A binder for this site on the Flavobacterium DUF416 family protein had to suit a mostly helical surface where leucine and phenylalanine side chains lie among charged ones. The chemical problem was to cover nonpolar surface without stripping water from charges that had no partner. All structures and binding effects described here were predicted by computation, and none was measured.

Target sequence: MDNECFEFRDEISEKLVDLDDQKKTIFSLLICKRLFPNYVFFSKKYEYGDPSKLETIISTLFRDVLENNKTLKIDNYINIVENITPDTQDYDTILASFALDACTSILSTLYFLKDGDFENLVDVATYARDTVDMFIQERDDLDINDIQMDQLIEEDPFMQRELKRQFEVVDYLTNIKSESLSIIDLSSLRELAKDDIIDISLLRNV

Starting nanobody (VHH): QVQLVESGGGLVQVGGSLRLSCVVSGSDFNDYKVGWYRQAPGKRREMVADITDSGTPDYAGSVKGRFTISRDNAKKTSYLQMNNVKPEDTGVYYCRLLDFIEYWGQGTQVTVSS

Predicted complex (target, then binder):
Amino acid sequence: MDNECFEFRDEISEKLVDLDDQKKTIFSLLICKRLFPNYVFFSKKYEYGDPSKLETIISTLFRDVLENNKTLKIDNYINIVENITPDTQDYDTILASFALDACTSILSTLYFLKDGDFENLVDVATYARDTVDMFIQERDDLDINDIQMDQLIEEDPFMQRELKRQFEVVDYLTNIKSESLSIIDLSSLRELAKDDIIDISLLRNV
Amino acid sequence: QVQLVESGGGLVQVGGSLRLSCVVSGSDFNDYKVGWYRQAPGKRREMVADITDSGTPDYAGSVKGRFTISRDNAKKTSYLQMNNVKPEDTGVYYCRLLDFIEYWGQGTQVTVSS
Repeated sequence: MDNECFEFRDEISEKLVDLDDQKKTIFSLLICKRLFPNYVFFSKKYEYGDPSKLETIISTLFRDVLENNKTLKIDNYINIVENITPDTQDYDTILASFALDACTSILSTLYFLKDGDFENLVDVATYARDTVDMFIQERDDLDINDIQMDQLIEEDPFMQRELKRQFEVVDYLTNIKSESLSIIDLSSLRELAKDDIIDISLLRNV
Repeated sequence: QVQLVESGGGLVQVGGSLRLSCVVSGSDFNDYKVGWYRQAPGKRREMVADITDSGTPDYAGSVKGRFTISRDNAKKTSYLQMNNVKPEDTGVYYCRLLDFIEYWGQGTQVTVSS
């Protein structure tokens, strides 16, 4: 049983629940944005999918939320994303799993926007953690049977960075008093969340 | 407010060269991915090249080896060097900035003639 995973999910959920829907959506989209490069890498290497369509969807959702507009084409976007999401059974590579997480984060964001199901938002945070977890295991060839594996993952700088910035982003969003985010707010959020989630160049055989 | 102004388009003969510029104001240019797209009459707008905020370029297969994208962060400018142009390179070329939201210029016409 992975107690650190359950503890993270509960802790981030407790912080997210009090954000309004605009700020919840912004938190989610920042994660989608930093997962998206993994899809681009997979798409180029395996000649699959359509990164431009995903990038346009993410950008459109950002524009809608920052301008306080309803997203009117949610069902169309869900269909587009599903059609260009890789089936990991078709690929013998961890890269397909990273690309899947990028796609499912967008899908969960769209479902949150569609029907307000808070668990989809928490799932997006978990997909980011899962991506970093898989990356560390693959980079270091960790033994799933090693009793210290969970501690090694939790102490890794990539995991520490991802978890820290999730909480820092939520804390920043919680302190915004206005419905309209300022240019300074956008700059601050960019700095908090700017680094890619993983570094594929550190993996063997990629 | 973010503004993009493309320039450098015009008439160029097959096999010739042309350099497009995109000057940006109203933003911290350094944080943006910059892209060049083109649209021929009756066709969809397509990616030609982009360059990340860290300077990593990417190219469409149809232009790889002939076009070079670059950025000068001090001048808040992106360049598209177009070499060995072909008739299929004819179209309106658009500059795109992407951070959270994408921003587009109004475009500059490139016409390749024989």

Residues are numbered sequentially along each chain, with no antibody scheme. Each mutant was made from the best design up to that point, called the parent sequence.

## Mutant 1: D58F and F100W

In the binder, CDR2 Asp58 formed a salt bridge with target Lys44, and CDR3 Phe100 sat among target Leu30, Lys33, Phe62, Leu186 and Arg190. The predicted effect of D58F with F100W was much weaker binding.

The mutant could not be placed reliably on the target. Losing a charge pair or crowding the pocket with an indole could have been responsible, but the two were not separated.

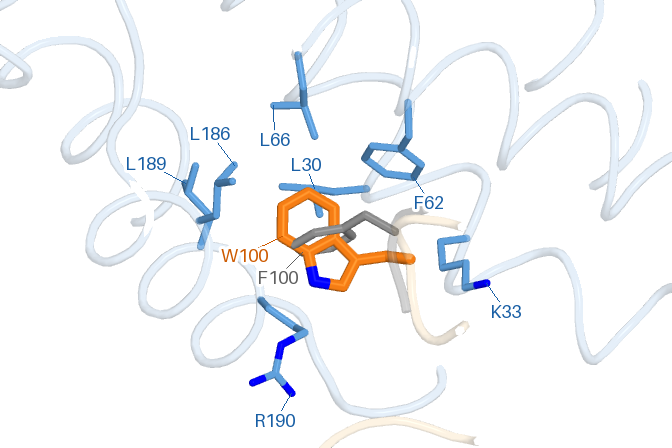
F100W beside target Leu30, Lys33, Phe62, Leu186 and Arg190, with the old side chain gray, the new one orange and target residues blue. Only one of the repeated predictions is pictured each time, with dashes for its possible hydrogen bonds; the text counts only contacts that most of the models share.

## Mutant 2: R96K

Arg96 in the binder's CDR3 paired with target Glu55. Following R96K, the modelled complex showed essentially unchanged binding, and the parent sequence was retained.

Lysine kept the salt bridge, suggesting that either cation could serve. Binder Glu102 gained a hydrogen bond to target Thr56 but approached the like charge of Glu55, while binder Ile101 lost touch with target Leu66.

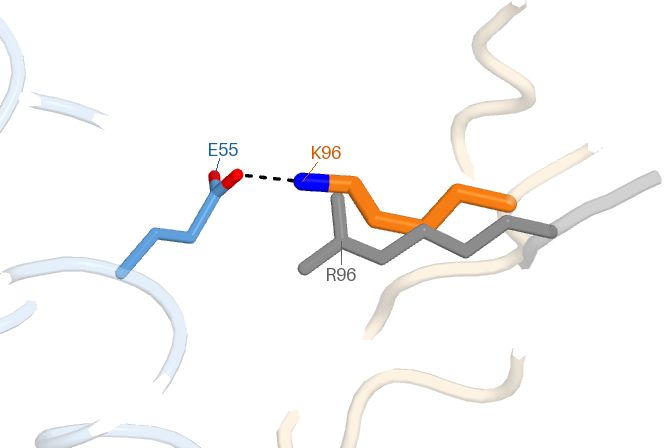
R96K beside target Glu55.

## Mutant 3: F100L

F100L replaced the binder ring lying against target Leu30, Lys33, Phe62, Leu186 and Arg190 with a smaller, branched side chain. In the prediction it appeared to impair binding, and it was dropped.

Leucine still reached target Lys33, Phe62 and Leu186, but not Leu30 or Arg190, and binder Glu102 lost a backbone hydrogen bond to target Ser59. Leucine probably filled too little of the pocket.

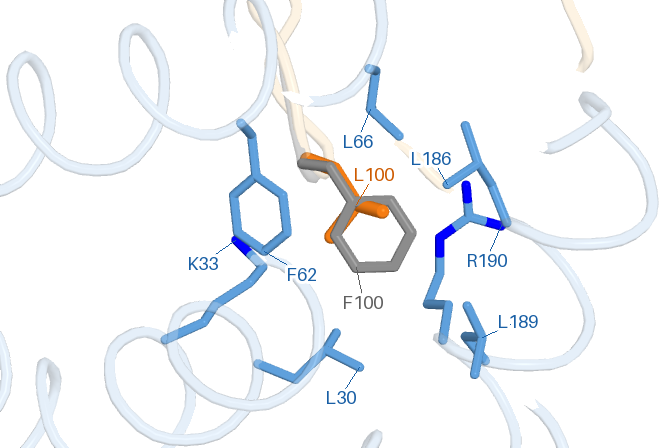
F100L among target Leu30, Lys33, Phe62, Leu186 and Arg190.

## Mutant 4: F100L and I101E

The same pocket substitution was combined with I101E, at a CDR3 position that rested on target Phe62, Arg63 and Leu66. In this mutant, predicted target binding was greatly diminished.

No dependable bound arrangement emerged. Since F100L alone had cost less, glutamate probably added to the harm by bringing a charge onto nonpolar surface, despite the nearby target Arg63.

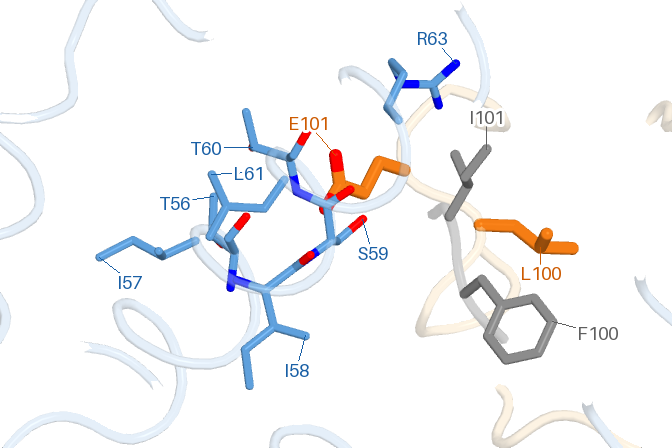
F100L and I101E, superimposed on the earlier design's pose, near target Thr56, Ser59, Thr60 and Arg63.

## Mutant 5: D31F and R96K

Binder Asp31, in CDR1, formed a salt bridge with target Arg190 but also lay near the negative target Glu191. Binder Arg96 paired with target Glu55. For D31F with R96K, computed binding was higher, and this mutant became the parent sequence.

Phe31 lay against target Arg190, Lys96 kept its salt bridge, and binder Glu102 again gained a hydrogen bond to target Thr56. R96K alone had been neutral, which pointed to D31F. An aromatic ring can pack well on arginine, and removing the carboxylate may have relieved repulsion from target Glu191.

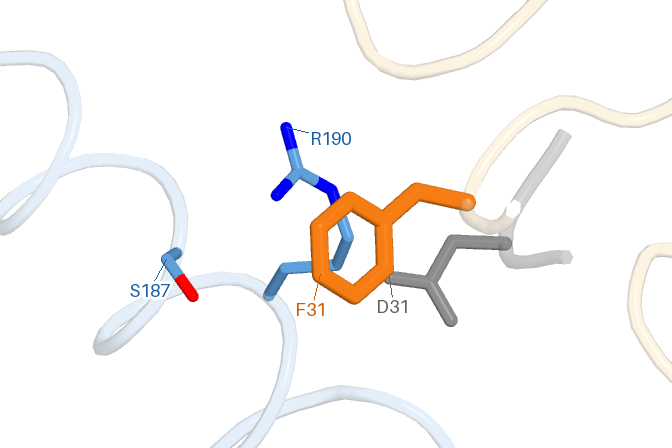
D31F beside target Ser187 and Arg190.

## Mutant 6: T52S

Binder Thr52, in CDR2, had no lasting contact with the target. The T52S form was predicted to perform on a par with the parent sequence and was not kept.

Serine made no lasting contact either, so the missing methyl group seemed to matter little.

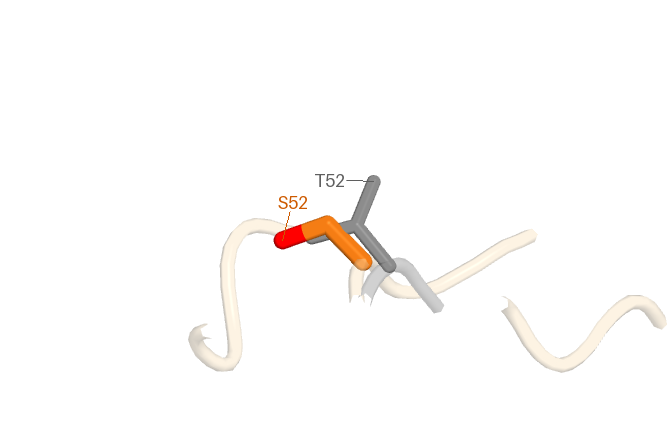
T52S, with no target residue near enough to draw.

## Mutant 7: T56I and L98V

The binder's CDR2 Thr56 did not consistently touch the target, whereas its CDR3 Leu98 leaned on target Glu55. The expected effect of T56I with L98V was neither stronger nor weaker binding, so the parent sequence stood.

Ile56 found no partner, Val98 still met target Glu55, and binder Phe100 added a contact with target Leu189. The shorter side chain at 98 apparently sufficed.

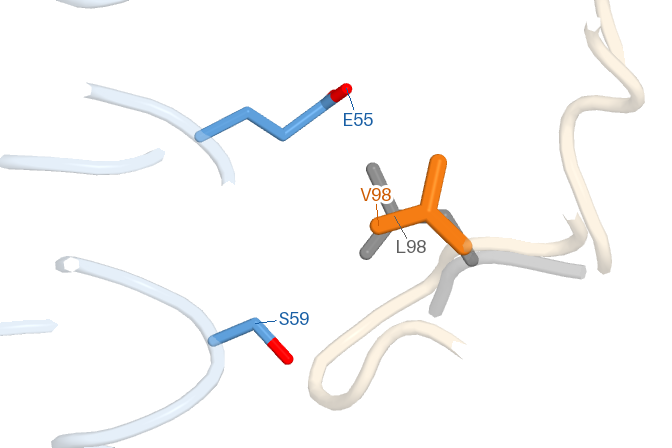
L98V beside target Glu55 and Ser59.

## Mutant 8: T52S, S54K and L98V

Binder Thr52 and Ser54, both in CDR2, lacked regular target contacts, and Leu98 touched target Glu55. Following T52S, S54K and L98V, the complex showed improved predicted binding, and all three were carried forward.

Ser52 and Lys54 made no stable target contact, and Val98 stayed against target Glu55. Elsewhere, binder Asp99 gained a salt bridge with target Lys33, which may have helped. S54K was the only untried substitution, but its effect could not be separated from that of the combination.

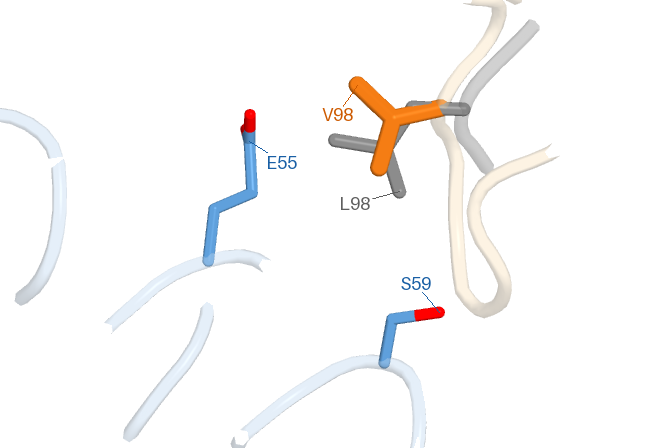
L98V with target Glu55 and Ser59.

## Mutant 9: V34A

Binder Val34, in CDR1, had no persistent target contact. V34A appeared to improve modelled binding and joined the parent sequence.

Alanine did not engage the target either, so the contacts did not explain the gain. An indirect effect on loop shape was possible.

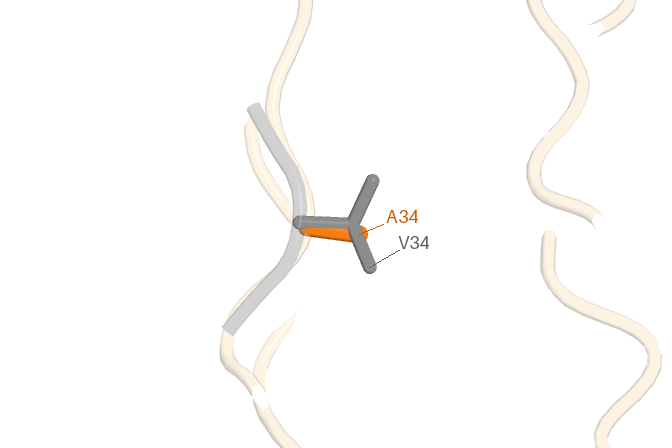
V34A, with no target residue within drawing range.

## Mutant 10: F31D, V98L and F100L

Two reversions affected binder Phe31, on target Arg190, and binder Val98, on target Glu55, while F100L changed the ring in the pocket. In this mutant, computed binding was sharply diminished.

Asp31 made no consistent contact, Leu98 still touched target Glu55, and Leu100 reached only target Lys33 and Phe62. Binder Tyr32 gained a hydrogen bond to target Arg190, but the links from binder Tyr59 to target Lys44 and binder Asp99 to target Lys33 disappeared. Removing both rings around target Arg190 was a plausible cause, though no substitution was isolated.

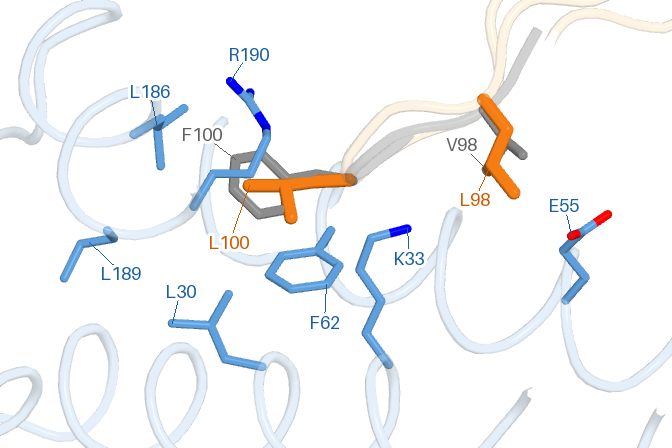
F100L and V98L with target Leu30, Lys33, Glu55, Phe62, Leu186 and Arg190.

## Mutant 11: F100Y

F100Y added a hydroxyl to the binder ring enclosed by target Leu30, Lys33, Phe62, Leu186 and Arg190. For this substitution, predicted binding was far lower.

Tyrosine formed a hydrogen bond to the backbone of target Arg190 but lost Leu186. Binder Asp99 also lost its salt bridge with target Lys33 and its packing on Arg190. Accommodating the hydroxyl probably cost more than the new bond returned.

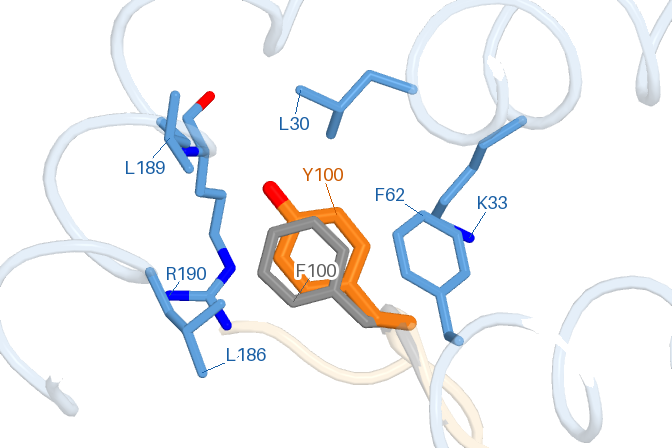
F100Y among target Leu30, Lys33, Phe62, Leu186 and Arg190.

## Mutant 12: F31D and K96R

Binder Phe31 rested on target Arg190, and binder Lys96 paired with target Glu55. The form carrying F31D and K96R was predicted to perform far worse than the parent sequence.

Asp31 only grazed target Arg190, Arg96 kept the salt bridge, and binder Tyr59 lost its backbone hydrogen bond to target Lys44. As the two cations had earlier seemed interchangeable, losing Phe31 was the likelier cause.

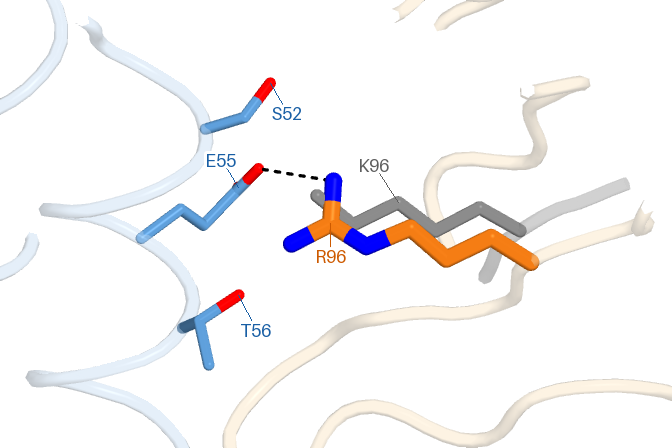
K96R near target Ser52, Glu55 and Thr56.

## Mutant 13: F100L

F100L was now made in the updated parent sequence, where binder Phe100 still touched target Leu30, Lys33, Phe62, Leu186 and Arg190. Its predicted effect was much weaker binding.

Leucine retained only target Phe62, and binder Asp99 lost its salt bridge with target Lys33. The gains made elsewhere did not seem to have eased the need for the ring.

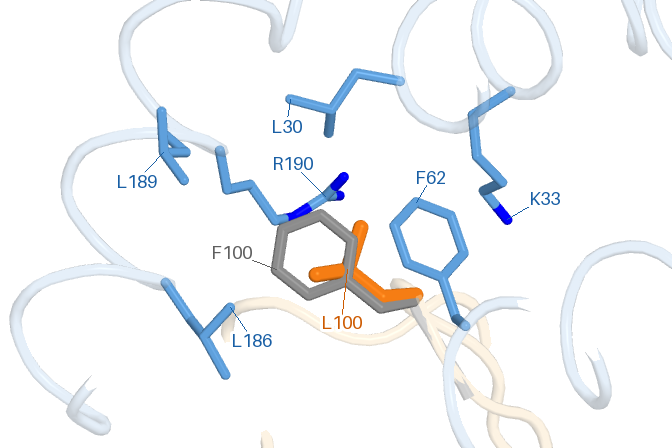
F100L with target Leu30, Lys33, Phe62, Leu186, Leu189 and Arg190.

## Mutant 14: I101Q

Binder Ile101 lay against target Phe62 and Arg63. Following I101Q, the modelled complex showed severely impaired binding.

Glutamine touched only target Arg63. Binder Glu102 lost its backbone hydrogen bonds to target Ser59 and Arg63, and binder Asp99 its salt bridge with target Lys33. Nonpolar packing at 101 may therefore have held the neighbouring CDR3 residues in place.

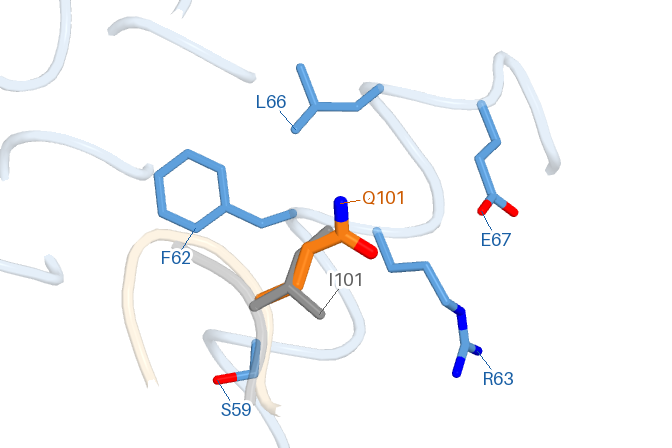
I101Q near target Ser59, Phe62, Arg63 and Leu66.

## Mutant 15: F100Y and I101L

These substitutions changed binder Phe100, in the pocket, and Ile101, on target Phe62 and Arg63. In the double mutant, expected binding was greatly diminished.

Tyr100 kept the pocket contacts and gained a backbone hydrogen bond to target Ser59, while Leu101 kept its partners and added target Leu66. However, binder Asp99 lost its salt bridge with target Lys33, and binder Glu102 its backbone bond to target Ser59. These shifts did not fully explain so large a drop. F100Y alone had been very costly, so the effect of I101L remained unknown.

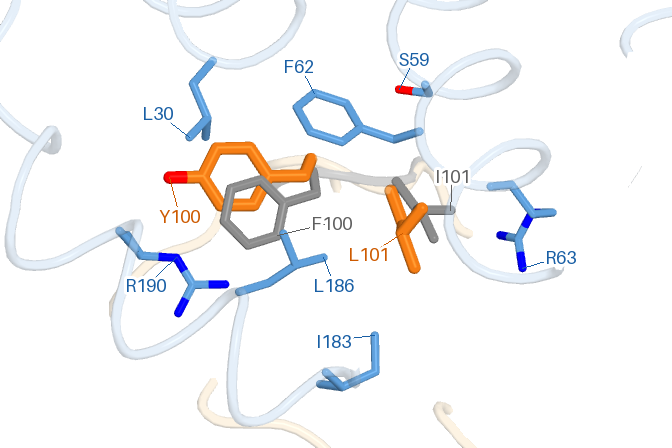
F100Y and I101L with target Leu30, Ser59, Phe62, Arg63, Leu186 and Arg190.

## The resulting design

The best design overall was mutant 9, carrying D31F, V34A, T52S, S54K, R96K and L98V. It was predicted to bind far better than the starting nanobody, with a confidently modelled interface.

Final sequence: QVQLVESGGGLVQVGGSLRLSCVVSGSDFNFYKAGWYRQAPGKRREMVADISDKGTPDYAGSVKGRFTISRDNAKKTSYLQMNNVKPEDTGVYYCKLVDFIEYWGQGTQVTVSS

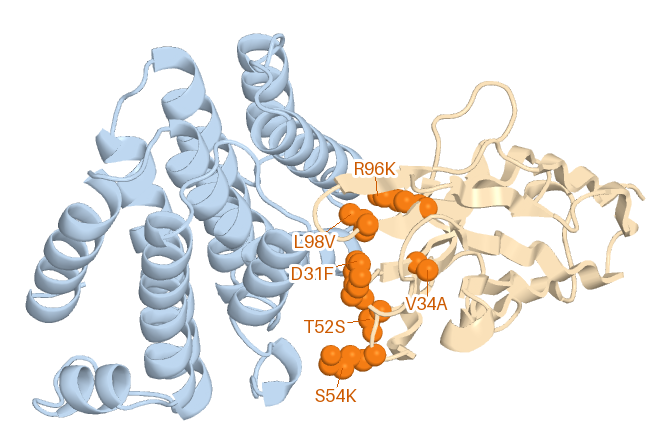
The final complex, with the target pale blue, the binder pale orange and side chains that differ from the start as orange spheres.

The predictions favored an interface centred on CDR3. Binder Phe100 occupied the pocket formed by target Leu30, Lys33, Phe62, Leu186 and Arg190, and the nonpolar Ile101 covered target Phe62 and Arg63. In CDR1, phenylalanine appeared preferable to aspartate at 31, against target Arg190, and alanine was favored at 34 for reasons the contacts did not reveal.

Polar contacts surrounded this core. Target Glu55 paired with binder Lys33 and with either lysine or arginine at 96, and accepted packing from valine or leucine at 98. Binder Asp99 bridged target Lys33 and Arg190, and binder Glu102 made hydrogen bonds to target Thr56, Ser59 and Arg63. Binder Asp58 and Tyr59 engaged target Lys44, and binder framework Arg44 paired with target Asp50, although most of these polar contacts were never tested individually.

The predictions argued against leucine or tyrosine at binder position 100 and against polar or charged side chains at 101. Tryptophan at 100 and phenylalanine at 58 were also disfavored, but were tried only together. The favored approach was to preserve Phe100 and Ile101 and seek gains around them.